# Design review: an antibody Fv against UPF0102 protein A3E78_16345

The starting design was an antibody Fv directed at UPF0102 protein A3E78_16345 from Alphaproteobacteria. All structures and effects on binding were computed, and none was measured.

Target sequence: MTEGAPHARRQRAERSGRRAEFLAAAHYALRGYQILERRFRAPQGEIDLIARRGRLVAFIEVKLRRDIDAAILAVTPAGRRRLERAAQSFLSLRPQFVEFAVRYDIAAVSGWRVSILADAWRADA

Starting design: VH: QVQLVQSGAEVKKPGASVKVSCKAFGYTFTNYYIHWVRQAPGQGLEWVGWIDPGNGRPKYAQKFQGRVTMTRDTSISTAYMELSRLRSDDTAVYYCARDDPEDEYSLFDVWGQGTMVTVSS VL: DIQMTQSPSSVSASVGDRVTIACRASQDIDISLNWYQQRPGKAPQLLIYAASSLQSGVPSRFSGSGSGTDFTLTINSLQPEDFATYYCQQGKKSPYTFGGGTKLEIK

A model of the two together, with the target as the first chain:
């Protein structure tokens, strides 16, 4: 690969990330979830996907990893706390979700395969 | 298999408190709401409140606000309801029931066996 | 709060009879209406959810119908084990209120 093309590398990484998020979103949609947001930005951080089903809102961290175990390892304690603060920011502006259950999920994407760990961690630990 | 097992009957005097437990078996405890419903002798069912065991956040019927506290211990898959400043009209069977938040509407598919709380002087 | 009104409060019937129990919500609850059976000394058990969906293991002689504010539970060809108290309950929003109950007694 030729040095001196940093924009091309960023564009390729960005396309890979958008594709992974799209595949994860499609995986949730096929299982009856409504996609509420993609790449939600808050002062404390970004949330890759936000989806709902029934009275439950899932905040989803999407990782480009070969399997779910590798994706779990990639989500650090600091990263979890940042996601939790961003989720609180999302919820604070949306009173319709006040009685909803909140879940934090990890999605591992490898090629076309999506693997989900629902309820991957708890906010109050 | 899937079941909710509650603590035993309690006899209390007016002004005391009672704490009823509800232990979950056969499913992931933090994935389901736990509701508390009571039934006075010969009477119908009355909703007391619920807790989300995932985050410990409760909601109470207004009638019980200020007297009821709902908590849980996720390490032993157990929910609790504590009712304080007991009166004789708090005499009832207290049930726990679970509710799947992935469902669009609330429904109570599994119930505990009930805990009789008798308040008498 | 959504008030739930059941009628009748009691009904006397024989094995083999067809019984219909009515439930009315004080406001529109769409199809968020559940039916429970409670035998003496036992916890309630879910029979029907979402107005008309039978819970797993519930005999097909039980059926539910309705939407909005008016709902019915029908028991076709009563069996001895059906003599119990039946409650409707709205699942739309807290507080999740119950009807007053209908006691089904053997004639």
């Amino acid at each position: 690969m030729t040095e001196g093309a940093p924009h091309a590398r960023r564009q390729r990484a960005e396309r890979s990330g958008r594709r992974a998020e799209f595949l994860a979103a499609a995986h949730y949609a096929l299982r009856g979830y409504q996609i509420l947001e993609r790449r939600f930005r808050a002062p404390q951080g970004e949330i890759d996907l936000i989806a709902r089903r029934g009275r439950l809102v899932a905040f989803i961290e999407v990782k480009l990893r070969r399997d779910i175990d590798a994706a779990i390892l990639a989500v650090t304690p600091a990263g979890r706390r940042r996601l939790e603060r961003a989720a609180q920011s999302f919820l604070s502006l949306r009173p319709q979700f006040v009685e909803f259950a909140v879940r934090y999920d990890i999605a591992a994407v490898s090629g076309w395969r999506v693997s989900i760990l629902a309820d991957a961690w708890r906010a109050d630990a | 298999q899937v079941q909710l097992v509650q603590s035993g009957a309690e006899v209390k005097k007016p002004g005391a408190s009672v704490k009823v437990s509800c232990k979950a078996f056969g499913y992931t405890f933090t994935n389901y709401y736990i509701h508390w419903v009571r039934q006075a002798p010969g009477q119908g069912l009355e909703w007391v409140g619920w807790i989300d065991p995932g985050n410990g956040r409760p909601k109470y019927a207004q009638k019980f606000q200020g007297r009821v506290t709902m908590t849980r211990d996720t390490s032993i898959s157990t929910a609790y309801m504590e009712l304080s400043r007991l009166r004789s009209d708090d005499t009832a069977v207290y049930y726990c029931a679970r509710d799947d938040p992935e469902d669009e509407y609330s429904l109570f598919d599994v119930w505990g066996q009930g805990t009789m709380v008798t308040v008498s002087s | 709060d959504i008030q739930m009104t059941q009628s009748p409060s009691s009904v006397s019937a024989s094995v083999g009879d067809r019984v219909t129990i009515a439930c009315r919500a004080s406001q529109d609850i769409d199809i968020s209406l559940n039916w429970y059976q409670q035998r003496p000394g036992k916890a309630p058990q879910l029979l029907i959810y979402a107005a008309s969906s039978l819970q797993s293991g519930v005999p097909s002689r039980f059926s539910g119908s309705g939407s909005g504010t008016d709902f019915t539970l029908t028991i076709n060809s009563l069996q001895p084990e059906d003599f119990a108290t039946y409650y409707c309950q709205q699942g739309k929003k807290s507080p999740y209120t119950f009807g007053g109950g209908t006691k089904l007694e053997i004639k």

HC and LC mark the binder's heavy and light chains, each numbered sequentially.

The Fv sat across strands and adjoining loops of the target. In CDR-H3, HC Asp99 formed a salt bridge with target Arg55, which also hydrogen-bonded to the loop's backbone. HC Pro101 lay against target Leu56 and Ala101, and HC Glu102 paired with target Arg53 and Arg103. HC Tyr33 and HC Arg57 bonded to the target backbone between Val98 and Ala101, HC Thr30 reached target Asp119 and Arg122, and HC Trp50, HC Lys59 and LC Ser94 gathered around target Glu99.

Each mutant was built from and compared with the best design so far, called the parent.

## HC Asp100Ala + HC Tyr105Gln

Predicted binding after HC Asp100Ala + HC Tyr105Gln was far weaker. Both CDR-H3 residues had bonded to target Arg55 through their backbones, so their side chains may have helped shape the loop. The mutant could not be placed reliably on the target.

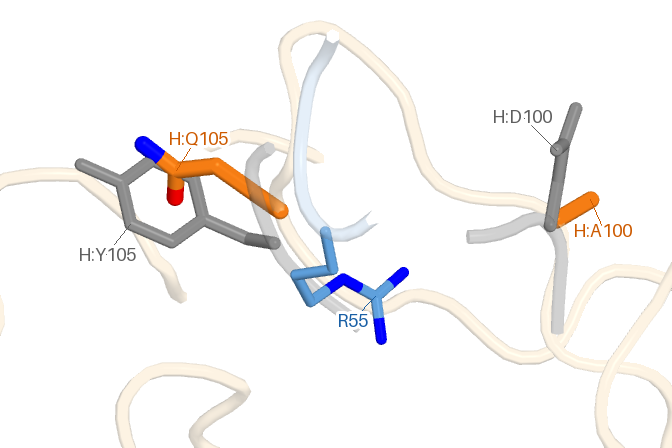
HC Asp100Ala + HC Tyr105Gln on the parent's pose near target Arg55, with old side chains gray, new ones orange and target residues blue. The close-ups each come from a single predicted structure, whose polar contacts are dashed; the description keeps to bonds found in a majority of the models.

## HC Pro101Trp + HC Ser106Gly

Following HC Pro101Trp + HC Ser106Gly, the Fv was predicted to bind much less tightly, with no dependable pose. The proline had shared a backbone hydrogen bond with target Arg55, which the serine only grazed. A bulky indole may not have fitted, and either change could have loosened CDR-H3.

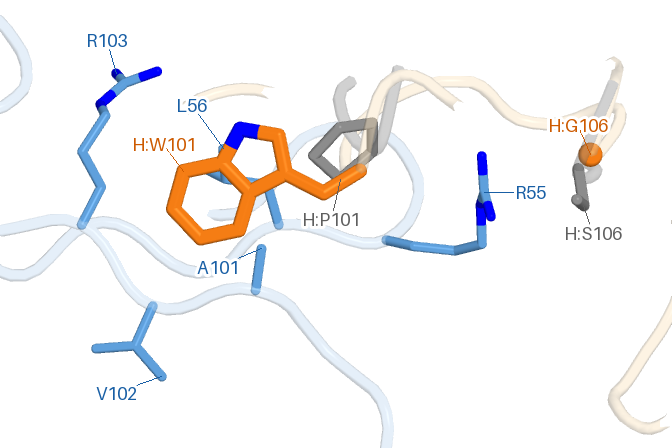
HC Pro101Trp + HC Ser106Gly on the parent's pose, by target Arg55, Leu56 and Ala101.

## HC Tyr33Lys + HC Arg57Phe

The HC Tyr33Lys + HC Arg57Phe mutant was expected to show far weaker binding than the parent. Its placement was uncertain, but lysine removed the CDR-H1 ring that covered target Ala101, and phenylalanine could not reproduce the arginine's bonds to the backbone of target Val98 and Phe100.

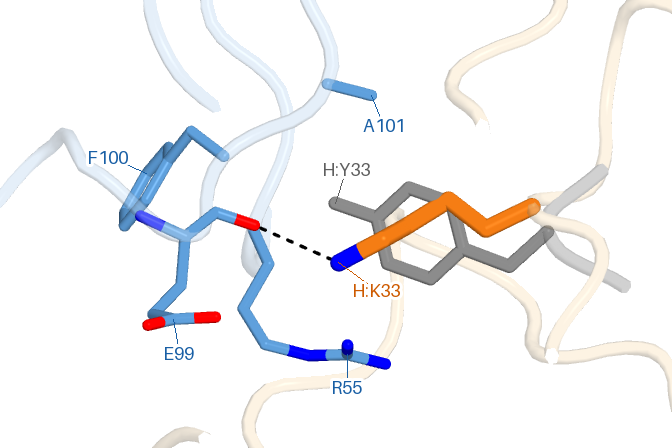
HC Tyr33Lys beside target Glu99, Phe100 and Ala101.

## HC Tyr33Gln + HC Pro101Phe

Once HC Tyr33Gln + HC Pro101Phe was in the sequence, computed affinity was much lower, and no clear binding mode emerged. Both original residues had rested on target Ala101, so this small nonpolar patch was probably disturbed from two sides.

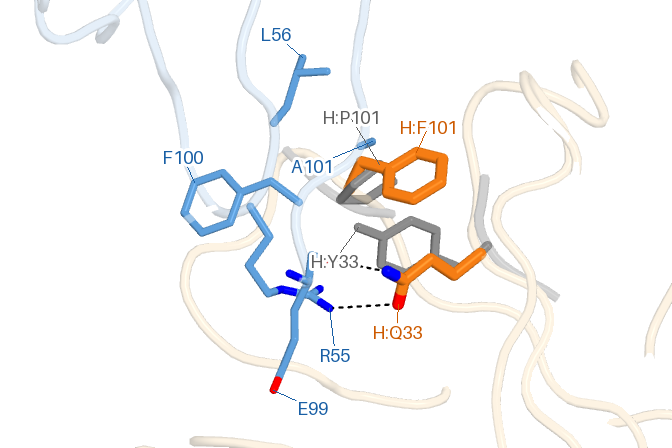
HC Tyr33Gln + HC Pro101Phe around target Arg55, Leu56 and Ala101.

## HC Asp52Ser + HC Pro101Arg

Modelled binding after HC Asp52Ser + HC Pro101Arg was far weaker. The CDR-H2 aspartate had only brushed target Phe100 to Val102, whereas the proline was closely engaged. A long cation beside target Arg55 was a plausible liability, though there was no trustworthy pose to check.

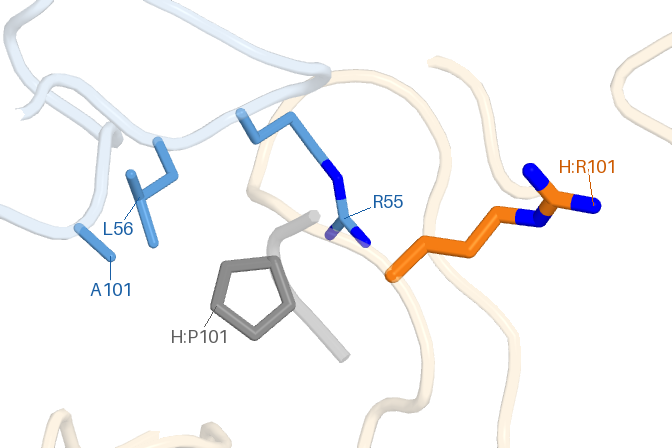
HC Pro101Arg on the parent's pose, with target Arg55, Leu56 and Ala101.

## HC Thr30Val + HC Gly54Glu

Following HC Thr30Val + HC Gly54Glu, the Fv was expected to hold the target much less tightly. Valine lacked the hydroxyl that had bonded to target Asp119 and Arg122, and glutamate added bulk and charge where glycine had skimmed that arginine. With the complex unresolved, neither could be singled out.

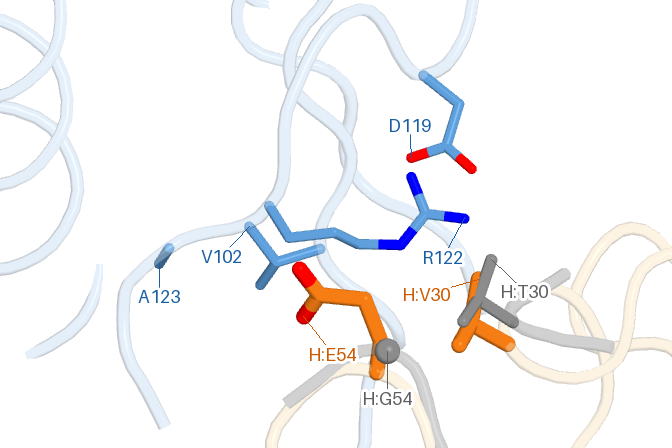
HC Thr30Val + HC Gly54Glu near target Asp119 and Arg122.

## HC Pro101Trp + HC Glu102Gln

The HC Pro101Trp + HC Glu102Gln mutant was predicted to bind far more weakly than the parent and found no convincing pose. Besides the proline, it gave up the charge that had paired with target Arg53 and Arg103, which a neutral amide could not supply.

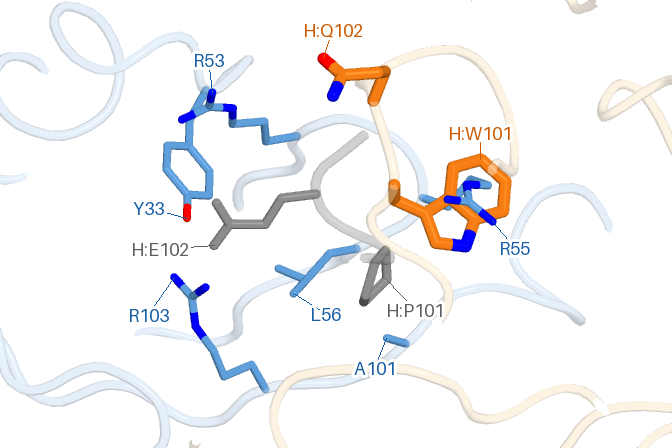
HC Pro101Trp + HC Glu102Gln on the parent's pose, near target Tyr33, Arg53, Arg55 and Arg103.

## HC Tyr33Asp + HC Pro101Leu

With HC Tyr33Asp + HC Pro101Leu in place, predicted affinity was much lower and the pose doubtful. Aspartate was presumably a poor cover for the methyl group of target Ala101, while leucine kept proline's nonpolar character without its backbone restraint.

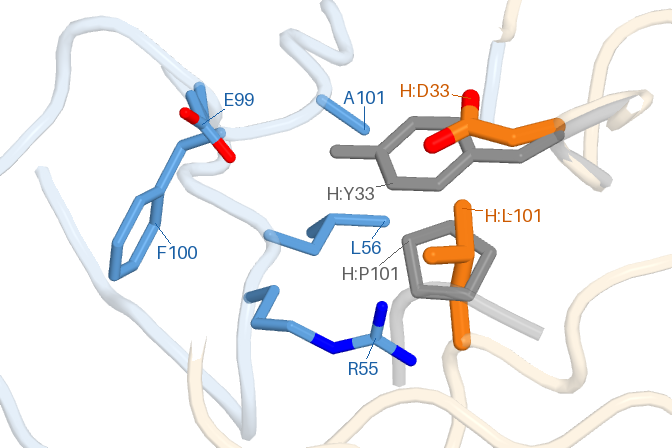
HC Tyr33Asp + HC Pro101Leu on the parent's pose, by target Leu56, Glu99 and Ala101.

## HC Tyr33Phe + HC Asp52Glu

Predicted binding after HC Tyr33Phe + HC Asp52Glu was far stronger, and this mutant became the parent. Phenylalanine lost the tyrosine's hydrogen bonds but kept a ring on target Ala101. Glutamate, one methylene longer than aspartate, reached that alanine and bonded to the backbone of target Val102.

Elsewhere, CDR-H3 gained backbone-to-backbone bonds with target Arg55 and Leu56, and LC Tyr96 bonded to target Glu99, while HC Glu102 lost its bond to target Tyr33. This suggested a better overall seating, though the two changes were not tested apart.

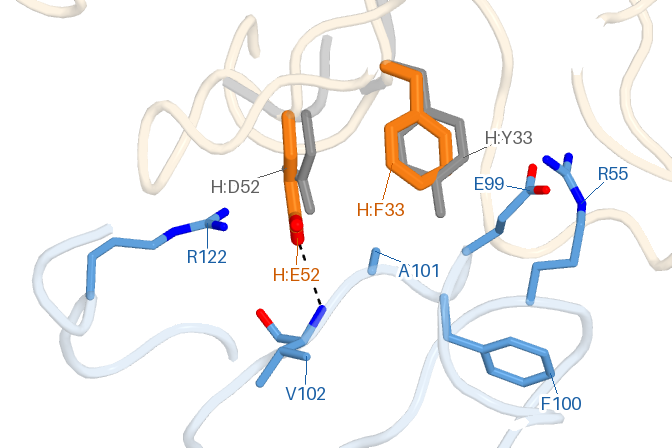
HC Tyr33Phe + HC Asp52Glu along target Glu99, Phe100, Ala101 and Val102.

## HC Asp99Gln + LC Ser94Asn

Following HC Asp99Gln + LC Ser94Asn, the Fv was computed to bind much less tightly and could not be positioned with confidence. Glutamine removed the charge facing target Arg55. In CDR-L3, the larger asparagine may have upset the serine's side-chain and backbone bonds to target Glu99.

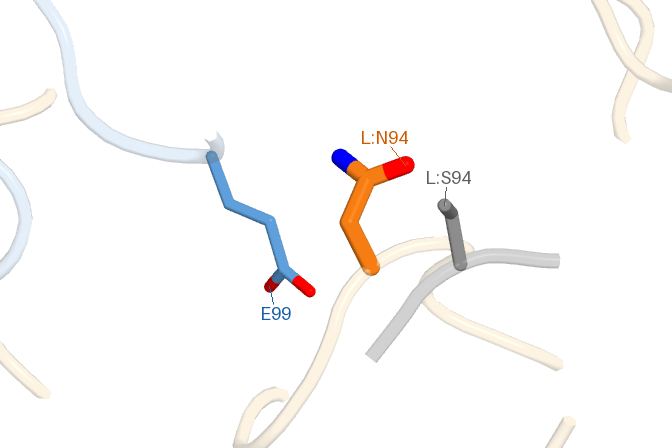
LC Ser94Asn beside target Glu99.

## HC Gly54Tyr + LC Lys92Leu

The HC Gly54Tyr + LC Lys92Leu mutant was expected to show stronger binding than the parent, and both changes were kept. Where glycine had made little contact, tyrosine lay against target Leu56, Ala101, Arg103 and Asp119, and its backbone bonded to target Arg122. HC Pro53 now met target Ala101 as HC Glu52 left it, and HC Asn55 bonded to the backbone of target Val102 and Ala123.

LC position 92 had no lasting contact before or after, so filling the space beside CDR-H2 was the likelier, though unproven, explanation.

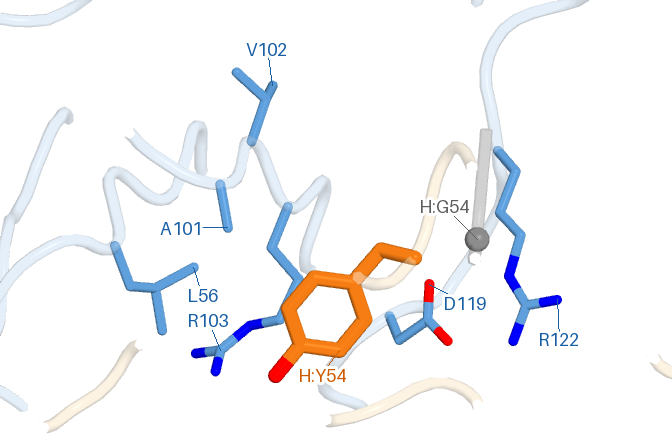
HC Gly54Tyr among target Leu56, Ala101, Arg103, Asp119 and Arg122.

## HC Pro53Tyr + HC Tyr54Ile

Once HC Pro53Tyr + HC Tyr54Ile was introduced, modelled affinity was far lower. Both new residues touched target Ala101, but isoleucine lay against target Arg122 and missed target Leu56, Arg103 and Asp119. HC Thr30 lost its hold on target Arg122, and HC Pro101 came off target Ala101. The pair apparently could not replace a rigid turn bearing a broad ring.

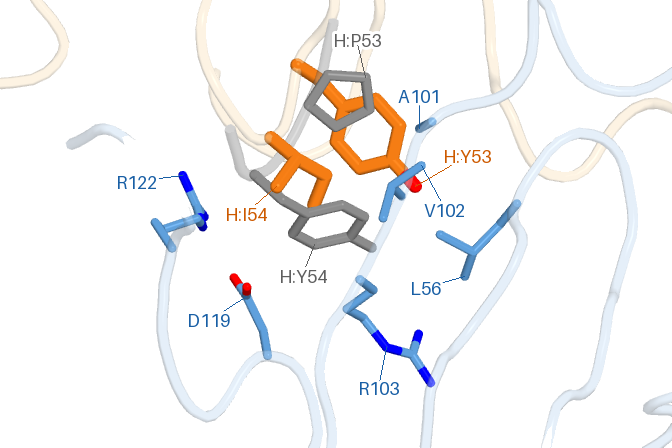
HC Pro53Tyr + HC Tyr54Ile near target Leu56, Ala101 and Arg122.

## HC Asp100Asn + LC Gly91Ser

Computed binding after HC Asp100Asn + LC Gly91Ser was stronger, and the pair was carried forward. Asparagine retained the backbone bond to target Arg55, and neither residue at LC position 91 engaged the target consistently. The backbone bonds from HC Tyr105 to target Arg55 and from LC Ser94 to target Glu99 disappeared, so the contacts did not explain the gain.

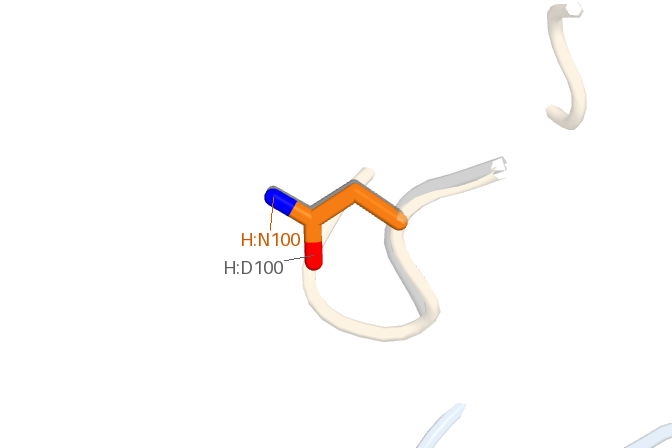
HC Asp100Asn, with no target residue near enough to be drawn.

## HC Thr30Val + LC Tyr96Ser

Following HC Thr30Val + LC Tyr96Ser, the Fv was predicted to bind about as tightly as the parent, which was retained. Valine stayed against target Arg122 without a hydrogen bond, serine lost the bond to target Glu99, and HC Tyr54 slipped off target Ala101. These contacts seemed dispensable here, hinting that HC Gly54Glu had been the costlier change in the earlier HC Thr30Val mutant, although the parents differed.

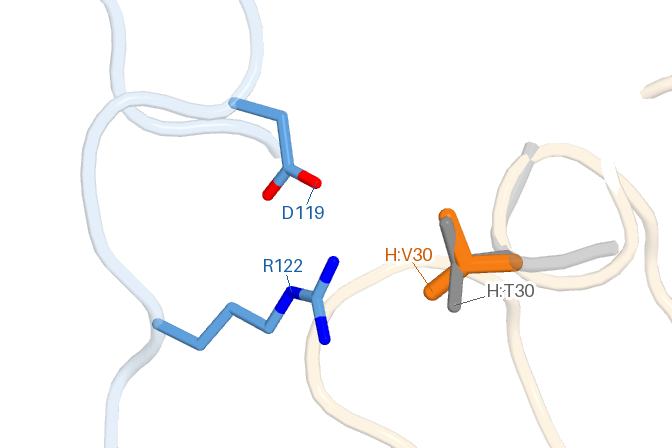
HC Thr30Val beside target Asp119 and Arg122.

## HC Pro101Asp + LC Ser94Asn

The HC Pro101Asp + LC Ser94Asn mutant was expected to bind far more weakly than the parent, and its pose was unreliable. Even in this basic neighborhood, a carboxylate probably could not replace proline's nonpolar contact with target Ala101. The asparagine may also have disturbed the bond to target Glu99.

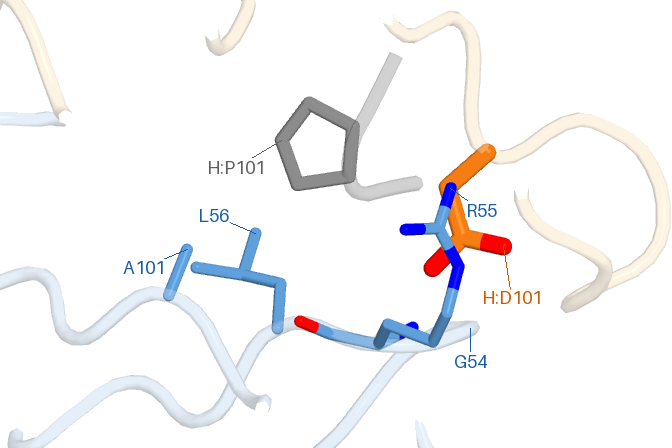
HC Pro101Asp on the parent's pose, by target Arg55, Leu56 and Ala101.

## HC Pro53Trp + LC Ser94His

With HC Pro53Trp + LC Ser94His in the sequence, predicted affinity was much lower. Tryptophan gave up the proline's contact with target Ala101 and only grazed target Arg122. HC Asn55 lost its bond to target Ala123, and HC Thr30 its packing against target Arg122, consistent with a shift around CDR-H2, although HC Tyr54 gained contact with target Val102. Histidine bonded to and lay against target Glu99, but LC Tyr96 no longer bonded there.

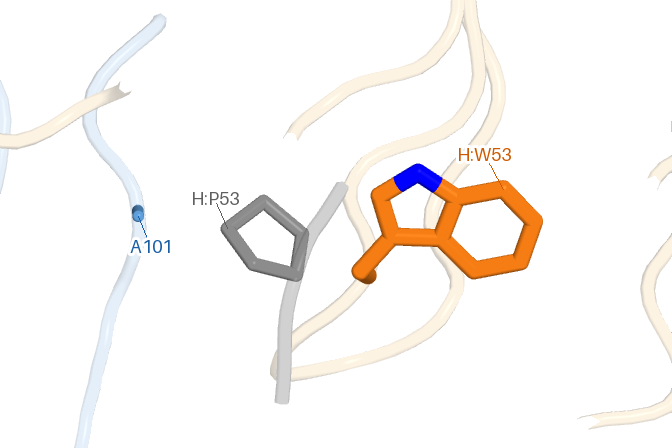
HC Pro53Trp near target Ala101.

## HC Arg57Val + HC Asp99Thr

Modelled binding after HC Arg57Val + HC Asp99Thr was far weaker, with no well-defined complex. In this parent the arginine only brushed target Val102, so loss of the aspartate's salt bridge to target Arg55 was the more probable cause.

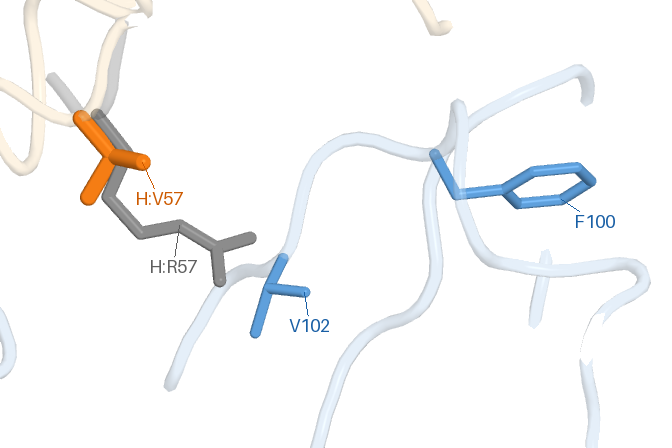
HC Arg57Val on the parent's pose, near target Phe100 and Val102.

## The resulting design

The best design carried HC Tyr33Phe + HC Asp52Glu + HC Gly54Tyr + HC Asp100Asn + LC Gly91Ser + LC Lys92Leu. It was predicted to bind far more strongly than the starting Fv, with a confidently modelled interface.

Final design: VH: QVQLVQSGAEVKKPGASVKVSCKAFGYTFTNYFIHWVRQAPGQGLEWVGWIEPYNGRPKYAQKFQGRVTMTRDTSISTAYMELSRLRSDDTAVYYCARDNPEDEYSLFDVWGQGTMVTVSS VL: DIQMTQSPSSVSASVGDRVTIACRASQDIDISLNWYQQRPGKAPQLLIYAASSLQSGVPSRFSGSGSGTDFTLTINSLQPEDFATYYCQQSLKSPYTFGGGTKLEIK

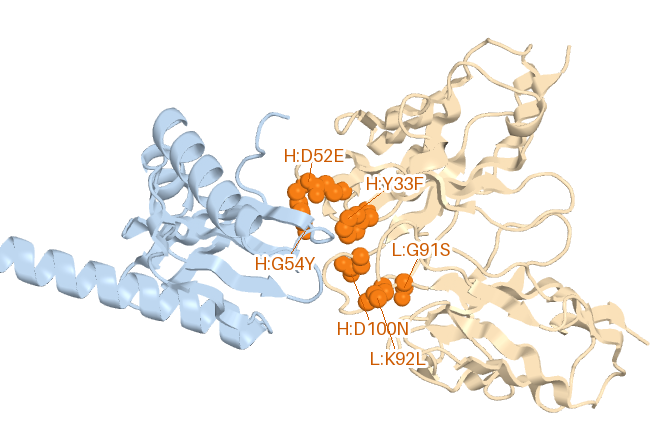
The final complex, with the target pale blue, the binder pale orange and side chains that differ from the start as orange spheres.

## What the predictions favored

The predictions favored acids facing the target's arginines: HC Asp99 with target Arg55, HC Glu102 with target Arg53 and Arg103, and HC Glu104 with target Arg52. Target Glu99 was met by a cation, HC Lys59, and a small hydroxyl, LC Ser94, while the bond from LC Tyr96 appeared optional. Framework HC Arg72 sat near target Arg122, a possible repulsion left untested.

Around target Ala101, they favored closely fitted rings: phenylalanine at HC 33, tyrosine at HC 54 and prolines at HC 53 and 101, with HC Asn55 bonding to the nearby target backbone. Conservative changes at HC 52 and 100 accompanied gains, though their own contributions remained unknown.

They disfavored polar or charged replacements at HC 33, large aromatics at HC 53, neutral residues at HC 99, larger residues at LC 94 and every tested replacement of HC Pro101. All changes came in pairs, so the firmest advice rested on patterns that recurred with different partners: keep both prolines, the ring at HC 33 and the acid at HC 99.